# A nanobody at the surface of a clostridial nuclease domain

The target is a Phage-Barnase-EndoU-ColicinE5/D-RelE like nuclease 3 domain-containing protein from Clostridia, and the binder is a 120-residue nanobody.

Target sequence: MESRFCTYKRVGYLRRKIASELGIGFTGVIYASPGVLKHIIKRHGKQLDKKTRDGILDRMKKILEEPDYIGIYKNEQGQTAVEFIKTMYTNLLLGVEVDEENEYIYVTTMYPITDKKIANRIYSGKLIEMKSIK

Starting nanobody: QVQLVESGGGLVQAGGSLRLSCAASGSTLLFNAMGWYRQAPGKQREVVATSFLRDLTLYADSVKGRFTISRDNDKNTVDLQMNNLKPEDTADYYCRAFYRRLGKPGYDYWGQGTQVTVSS

Predicted starting complex, target first:
């Protein structure tokens, strides 16, 4: 398991406070593959400012270290997905998938999200503010 | 029982100002959102302004720059400062508080409404 990730970058850590709030039974390192970096640039690069495109790994680390909102859902494949949002001069959503069987966590996407979409996700129960977590 | 108690409505001349206040009593809940809605006669209720916990605020386009929402989480109050009022701002104004945890039902609380009339 560890050796398959030697080319992956460690971008964060799912801390116990967040794992507990989301109902995830383990903590661990969050990885970003070279492929996901290329995917994000290809799909969302025009929506990202130059600083974010040039420092994509550093941006991921910043989002994961101090997120402003978190959320959890099951994707169409039935896998646990977690969203982290940080508000700065623009709001960035970082998506990860949680493989509970293998205790493996990896980045799947990153893109800008509007204030209105954040609000809608709070109302629907898809997101919660980190400030409301004890 | 959570109760929203509203105050500050009334009659004002166009160009004037009013401050609406809303206090949530009967609870120590930290609401995810507190805000103001309005309904003019014959129209649907619409959002005016909402304050979320992370200082996220949303305003209706028609009130941006004229209205300011503010919130005090310790007192569980939300205020709406309404400046440069226009006749089209005439409506019943309702306070709303919303509470939700991840994966749990959401709870909405509404005030009784306070009427604002802006005369020309």
């Amino acid at each position: 398991m560890e050796s398959r990730f030697c080319t992956y970058k460690r971008v964060g850590y799912l801390r116990r406070k967040i794992a507990s709030e989301l109902g995830i039974g383990f903590t661990g390192v969050i990885y970003a593959s070279p492929g996901v970096l290329k995917h994000i640039i290809k799909r969302h690069g025009k929506q990202l400012d130059k600083k974010t495109r040039d420092g994509i790994l550093d941006r991921m680390k910043k989002i994961l270290e101090e997120p402003d909102y978190i959320g959890i859902y099951k994707n169409e494949q039935g896998q646990t997905a977690v969203e982290f949002i940080k508000t700065m001069y623009t709001n960035l959503l970082l998506g990860v998938e949680v493989d509970e069987e293998n205790e493996y966590i990896y980045v799947t996407t990153m893109y800008p999200i509007t204030d209105k979409k954040i609000a809608n996700r709070i109302y629907s129960g898809k997101l919660i503010e980190m400030k409301s977590i004890k | 029982q959570v109760q929203l108690v509203e105050s500050g409505g009334g009659l004002v001349q166009a160009g004037g100002s009013l401050r609406l206040s809303c206090a949530a009593s009967g609870s120590t809940l930290l609401f995810n959102a507190m805000g103001w809605y309005r309904q003019a006669p014959g129209k649907q209720r619409e959002v005016v302004a909402t304050s979320f916990l992370r200082d996220l605020t949303l305003y209706a386009d028609s009130v941006k720059g004229r209205f300011t929402i503010s919130r005090d989480n310790d007192k569980n109050t939300v205020d709406l400062q309404m400046n440069n009022l226009k006749p089209e701002d005439t409506a019943d104004y309702y306070c709303r508080a919303f509470y939700r945890r991840l994966g749990k039902p959401g709870y909405d609380y509404w005030g009784q409404g306070t009427q604002v009339t802006v005369s020309s």

The starting design sits mainly on a target helix, spanning D115 to S124, and the loop after it. From the nanobody's CDR2, F52 lies against target A119, I122 and Y123, while R54 reaches the strand residues D68 and Y69. CDR1's A33 and CDR3's F98 also meet Y123, and the nanobody's R100, R101 and L102 follow the target loop.

Every structure and binding effect here comes from computation, not experiment. Each variant is compared with the reference, the leading design at that point. Numbering is sequential along each chain, with no antibody scheme.

## CDR1 and CDR2 at the helix and strand

With N32Y/F52D, predicted affinity falls sharply. In the reference, CDR1's N32 hydrogen-bonds to target E129 and CDR2's F52 covers a largely nonpolar patch of helix. The variant cannot be placed reliably. Burying aspartate there is probably costly, but the two substitutions cannot be separated.

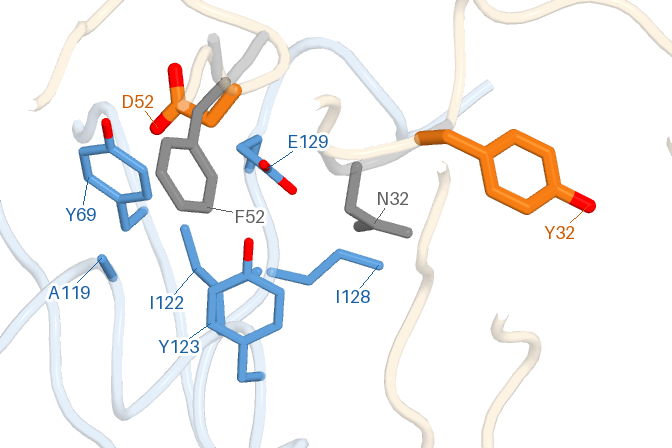
N32Y/F52D overlaid on the earlier design's pose near target A119, I122, Y123 and E129, with old side chains gray, new ones orange and target residues blue. Each close-up shows one of several predicted models, with close polar atoms joined by dashes; only those that persist from model to model count as bonds in the text.

R54G, in CDR2, is favored by the calculation and becomes the reference. Arginine formed a salt bridge with target D68 and touched Y69 and E129; glycine instead hydrogen-bonds to Y69 through its backbone. The nanobody's L56 gains target A119 as L58 loses K116. Removing a long side chain may let the loop settle against the strand, outweighing an exposed salt bridge.

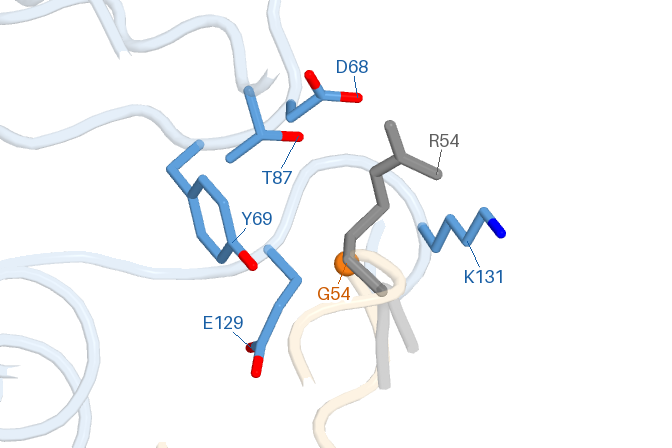
R54G with target D68, Y69, E129 and K131.

## CDR3 along the target loop

Predicted binding is stronger with G103N, which is carried forward. This CDR3 glycine had no lasting contact, whereas asparagine makes a backbone-to-backbone hydrogen bond with target G125. Nearby, the nanobody's R101 gains hydrogen bonds to target S132, and L102 adds K126. Since the bond at 103 uses the main chain, asparagine may help by steadying the loop's shape.

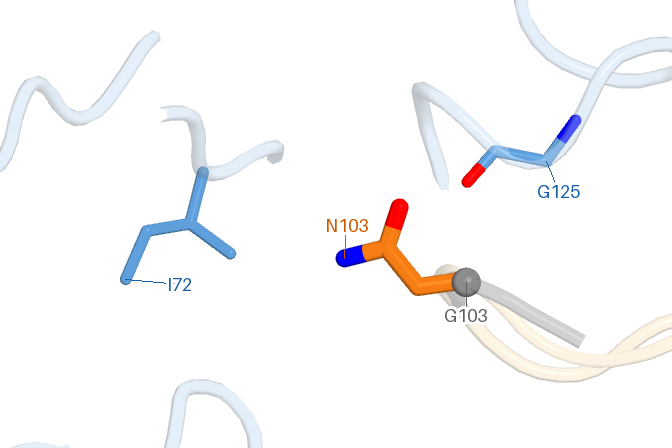
G103N with target I72 and G125.

L58I/L102E is predicted to be severely damaging, and the reference stands. CDR2's L58 touched target D115, and CDR3's L102 rested on K126, L127 and I128; the variant has no dependable binding mode. A charge beside those nonpolar side chains is a plausible cause, though this pair alone cannot establish it.

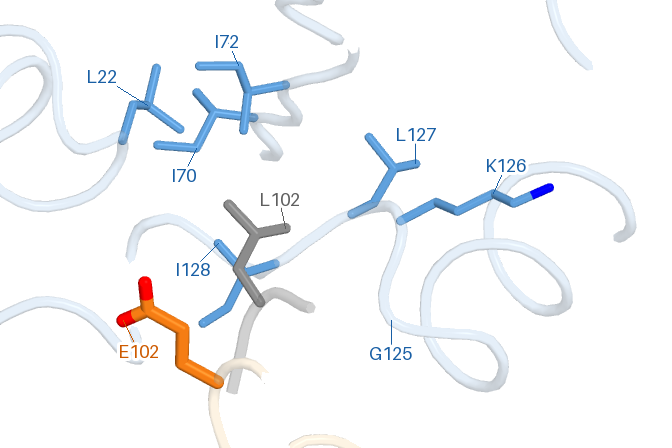
L102E laid onto the earlier design's pose, near target K126, L127 and I128.

## CDR2 between strand and helix

For L56T, predicted affinity is much lower. This CDR2 leucine lay against target D115, I118 and A119. Threonine keeps D115 and adds hydrogen bonds to Y69, but gives up I118 and A119, and the nanobody's R101 loses a hydrogen bond to S132. The new polar contacts apparently cannot replace leucine's fit to the helix, even with L58 picking up target K116 and A119.

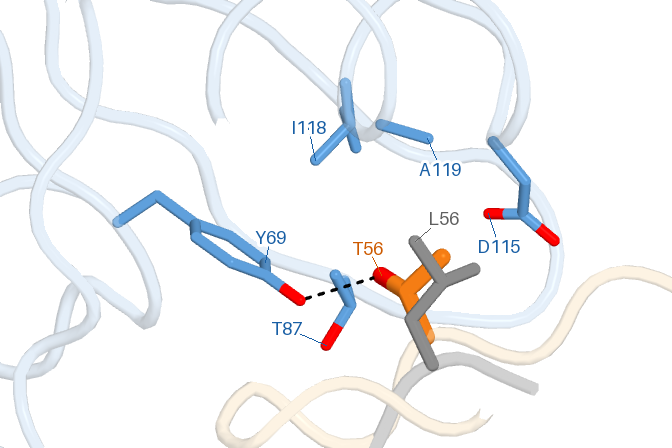
L56T with target Y69, D115, I118 and A119.

G54T/L58I is predicted to be advantageous, and both CDR2 substitutions enter the reference. Threonine hydrogen-bonds to target Y69 and, unlike glycine, nestles against Y69 and E129. I58 only grazes D115, K116 and A119. The nanobody's L53 gains a backbone hydrogen bond to E129, although D55 loses a salt bridge to target K131 and N32 loses packing against E129.

The contacts point toward threonine, but neither substitution is isolated. Isoleucine's presence here also suggests that L102E drove the earlier pair's loss.

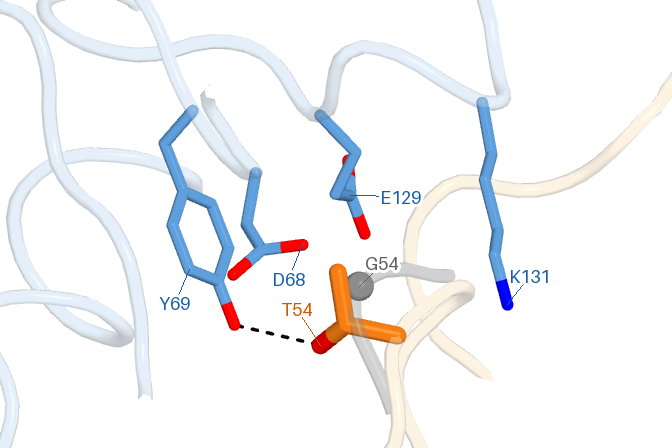
G54T with target D68, Y69, E129 and K131.

Predicted binding is far weaker with F52L. Leucine keeps target A119 and touches Y69, but no longer reaches I122 or Y123, and the nanobody's L102 loses K126. Being hydrophobic seems insufficient at this CDR2 position: the patch appears to need a broad ring to span it.

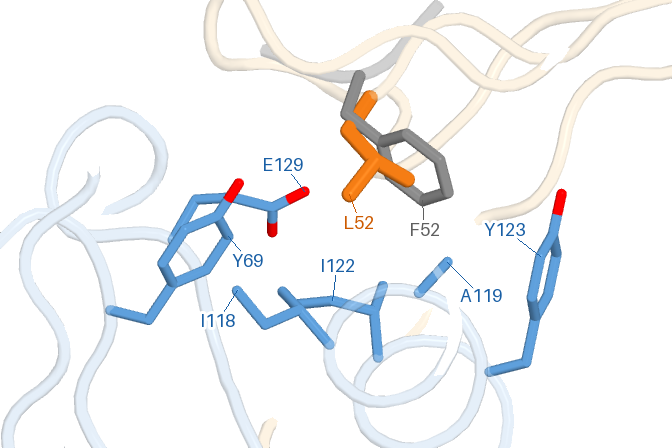
F52L with target Y69, A119, I122 and Y123.

T50L, also in CDR2, is predicted to be tolerated, with essentially no change, so the reference keeps threonine. T50 only brushes target Y123, and leucine makes no consistent contact. The nanobody's A33 and F52 lose Y123 and R100 loses S124, while L56 and I58 gain contacts earlier along the helix. These shifts may roughly cancel.

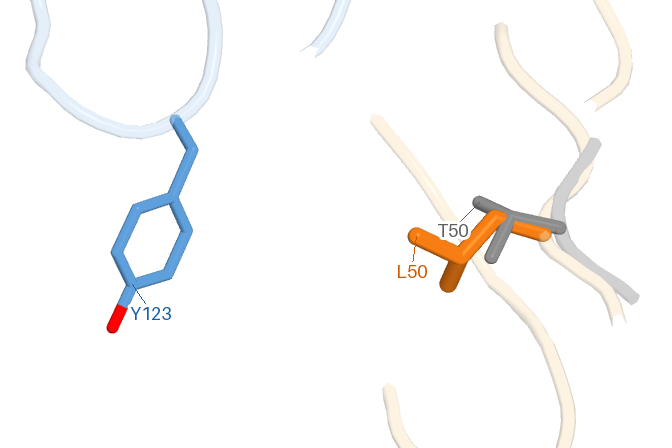
T50L with target Y123.

## The two ends of the helix

The calculation strongly disfavors R100Y. In CDR3, arginine hydrogen-bonds to the backbone of target Y123 and lies along S124 and G125, where the helix ends. With tyrosine, no trustworthy complex emerges. Backbone carbonyls at a helix's C-terminal end welcome positively charged donors, and arginine's reach and shape may suit this one particularly well.

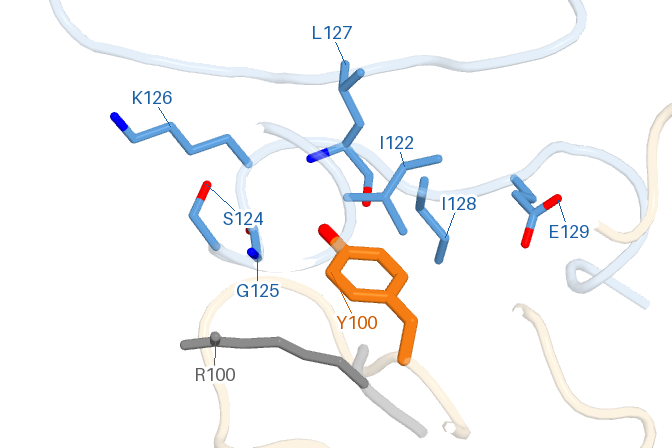
R100Y with target I122, S124, G125 and K126.

Predicted affinity falls steeply with L56H. Near the helix's other end, this CDR2 leucine contacts target D115 and I118; with histidine, the nanobody's position becomes uncertain. A flat, polar ring is presumably a poor match for a space that leucine fills.

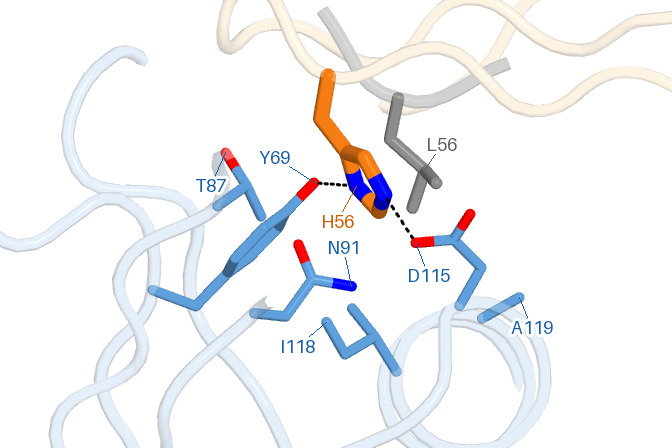
L56H with target Y69, D115, I118 and A119.

T50F/F52K makes predicted binding much weaker, and no reliable complex forms in the model. The CDR2 pair adds bulk where T50 skimmed target Y123, and puts a charge where F52 covered A119, I122 and Y123. Either could be responsible, but a ring at 50 does not rescue the one removed from 52.

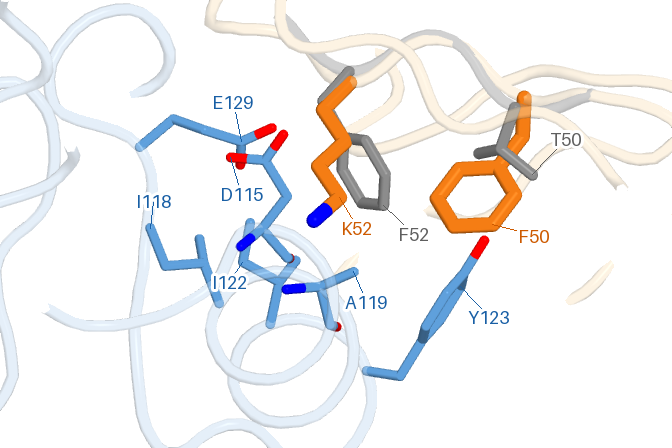
T50F/F52K laid onto the earlier design's pose, near target A119, I122 and Y123.

L56F/R100K is predicted to be highly damaging. It alters both CDR2's contact with target D115 and I118 and CDR3's contact with Y123 through G125, leaving the binding mode unresolved. Phenylalanine may be too bulky, and lysine lacks arginine's flat hydrogen-bonding group. Keeping hydrophobicity and charge is not enough here, although the loss cannot be assigned to either substitution.

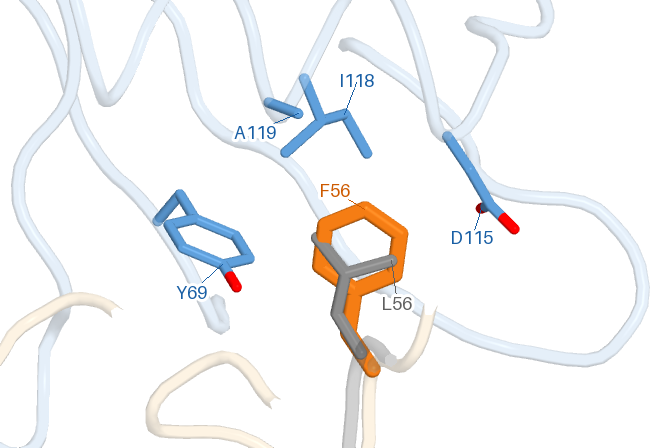
L56F with target Y69, D115, I118 and A119.

## Around target E129 and the neighboring patches

With L53I/T54G in CDR2, predicted affinity is lower. Isoleucine keeps leucine's contacts with target E129, K131 and S132 but lacks its backbone hydrogen bond to E129. Glycine loses threonine's hydrogen bond to Y69 and makes only glancing contact. The nanobody's D55 regains its salt bridge to K131, evidently without compensating. This fits a useful role for T54, though isoleucine may contribute to the drop.

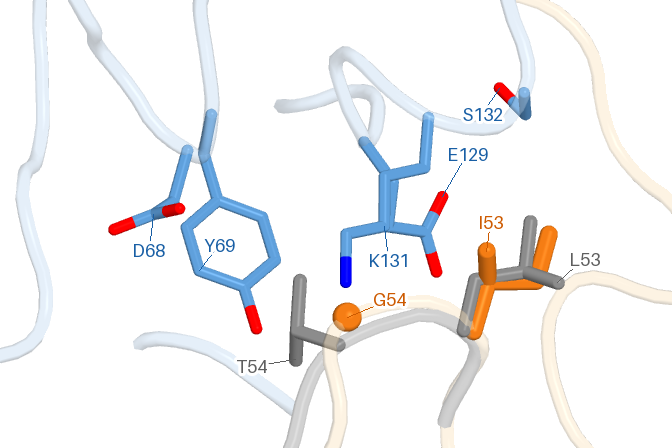
L53I/T54G with target Y69, E129, K131 and S132.

F52N is heavily disfavored by the calculation. Once this small polar side chain replaces the CDR2 ring against target A119, I122 and Y123, the nanobody has no well-defined placement. Together with F52L, this suggests that the patch needs a side chain both large and nonpolar.

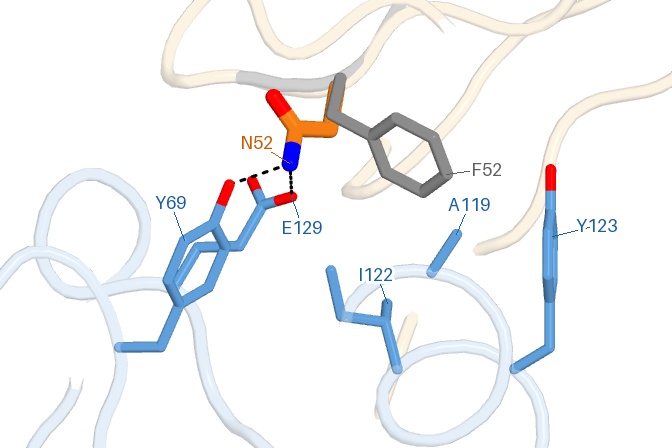
F52N with target A119, I122 and Y123.

Predicted affinity is far lower for L102F. The CDR3 phenylalanine keeps target I128 but trades K126 and L127 for L22 and I72. Its neighbors suffer: R100 loses target S124, R101 loses a hydrogen bond to S132, and N103 loses its backbone bond to G125. T54 does gain a backbone bond to E129, but the larger ring seems to pull CDR3 out of place.

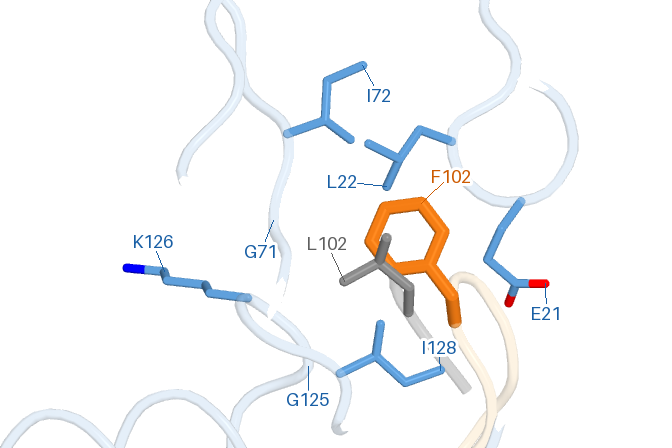
L102F with target L22, I72, K126 and I128.

L53K leaves predicted binding much weaker. In CDR2, lysine still touches target E129 and K131 and now hydrogen-bonds to S132, but the backbone bond to E129 disappears. So do the hydrogen bonds from the nanobody's R101 to S132, while L56 and I58 gain helix contacts. Lysine may compete with R101, and it brings positive charge close to target K131.

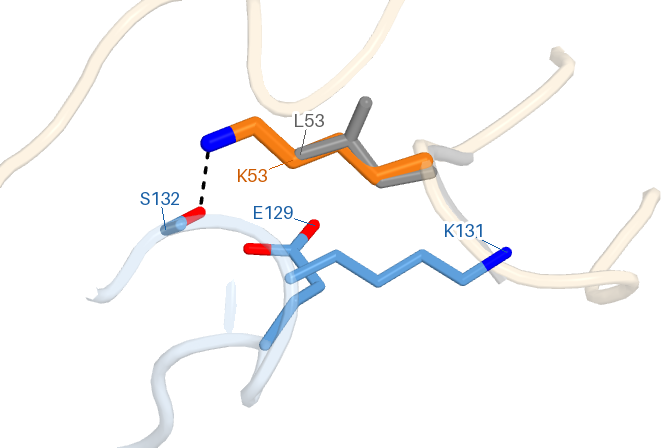
L53K with target E129, K131 and S132.

Predicted affinity falls with T54Y. The CDR2 tyrosine exchanges threonine's hydrogen bond to target Y69 for bonds to the backbone of D68, M130 and K131, and CDR1 gains contacts too. However, neighboring L53 loses its backbone bond to E129 and its contacts with K131 and S132. A large residue at 54 seems to make its contacts at its neighbor's expense.

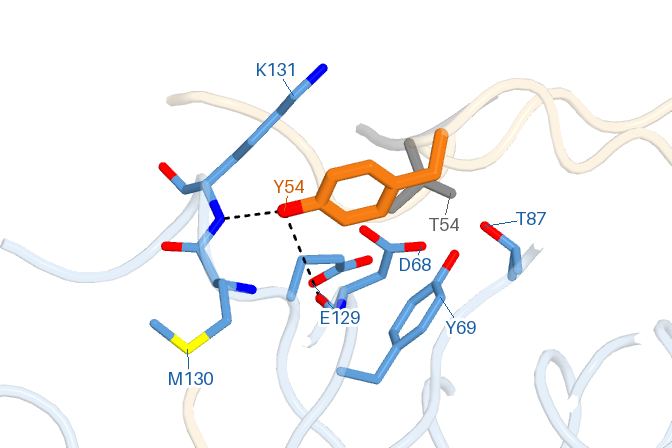
T54Y with target D68, Y69, E129, M130 and K131.

## The assembled interface

The best design overall carries R54T/L58I/G103N. Its predicted binding is much stronger than the starting nanobody's, and its interface is modelled with confidence.

Final nanobody: QVQLVESGGGLVQAGGSLRLSCAASGSTLLFNAMGWYRQAPGKQREVVATSFLTDLTIYADSVKGRFTISRDNDKNTVDLQMNNLKPEDTADYYCRAFYRRLNKPGYDYWGQGTQVTVSS

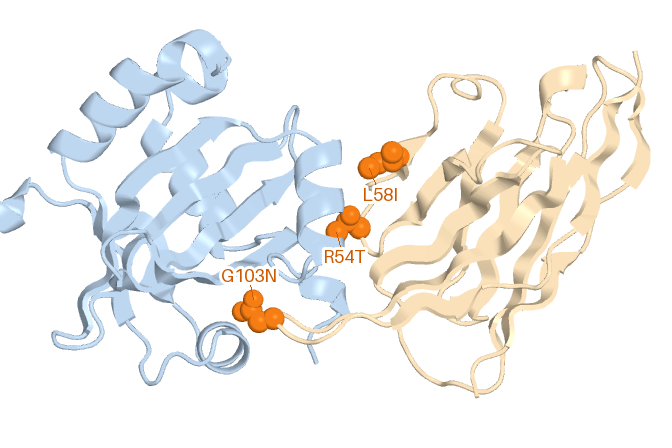
The whole final complex, with the target pale blue, the nanobody pale orange and the side chains that differ from the start as orange spheres.

On the target helix, the predictions favor an aromatic ring at nanobody position 52, spanning A119, I122 and Y123, and a leucine at 56 against D115 and I118. A33 and F98 complete the contacts around target Y123, and arginine at 100 suits the helix's end.

Along the target loop, they favor leucine at 102 against K126 through I128, asparagine at 103 for a backbone bond to G125, and R101 left free to bond with S132. Around target Y69 and E129, the preferred arrangement is leucine at 53 beside a compact threonine at 54. Positions 50 and 58 touch only lightly and appear more flexible in what they accept.

The calculations argue against smaller or polar residues at 52, polar residues or rings at 56, tyrosine at 100, lysine at 53, and extra bulk at 54 or 102. A new hydrogen bond or a larger side chain tends to be disfavored when it costs the close fit of the residues around it.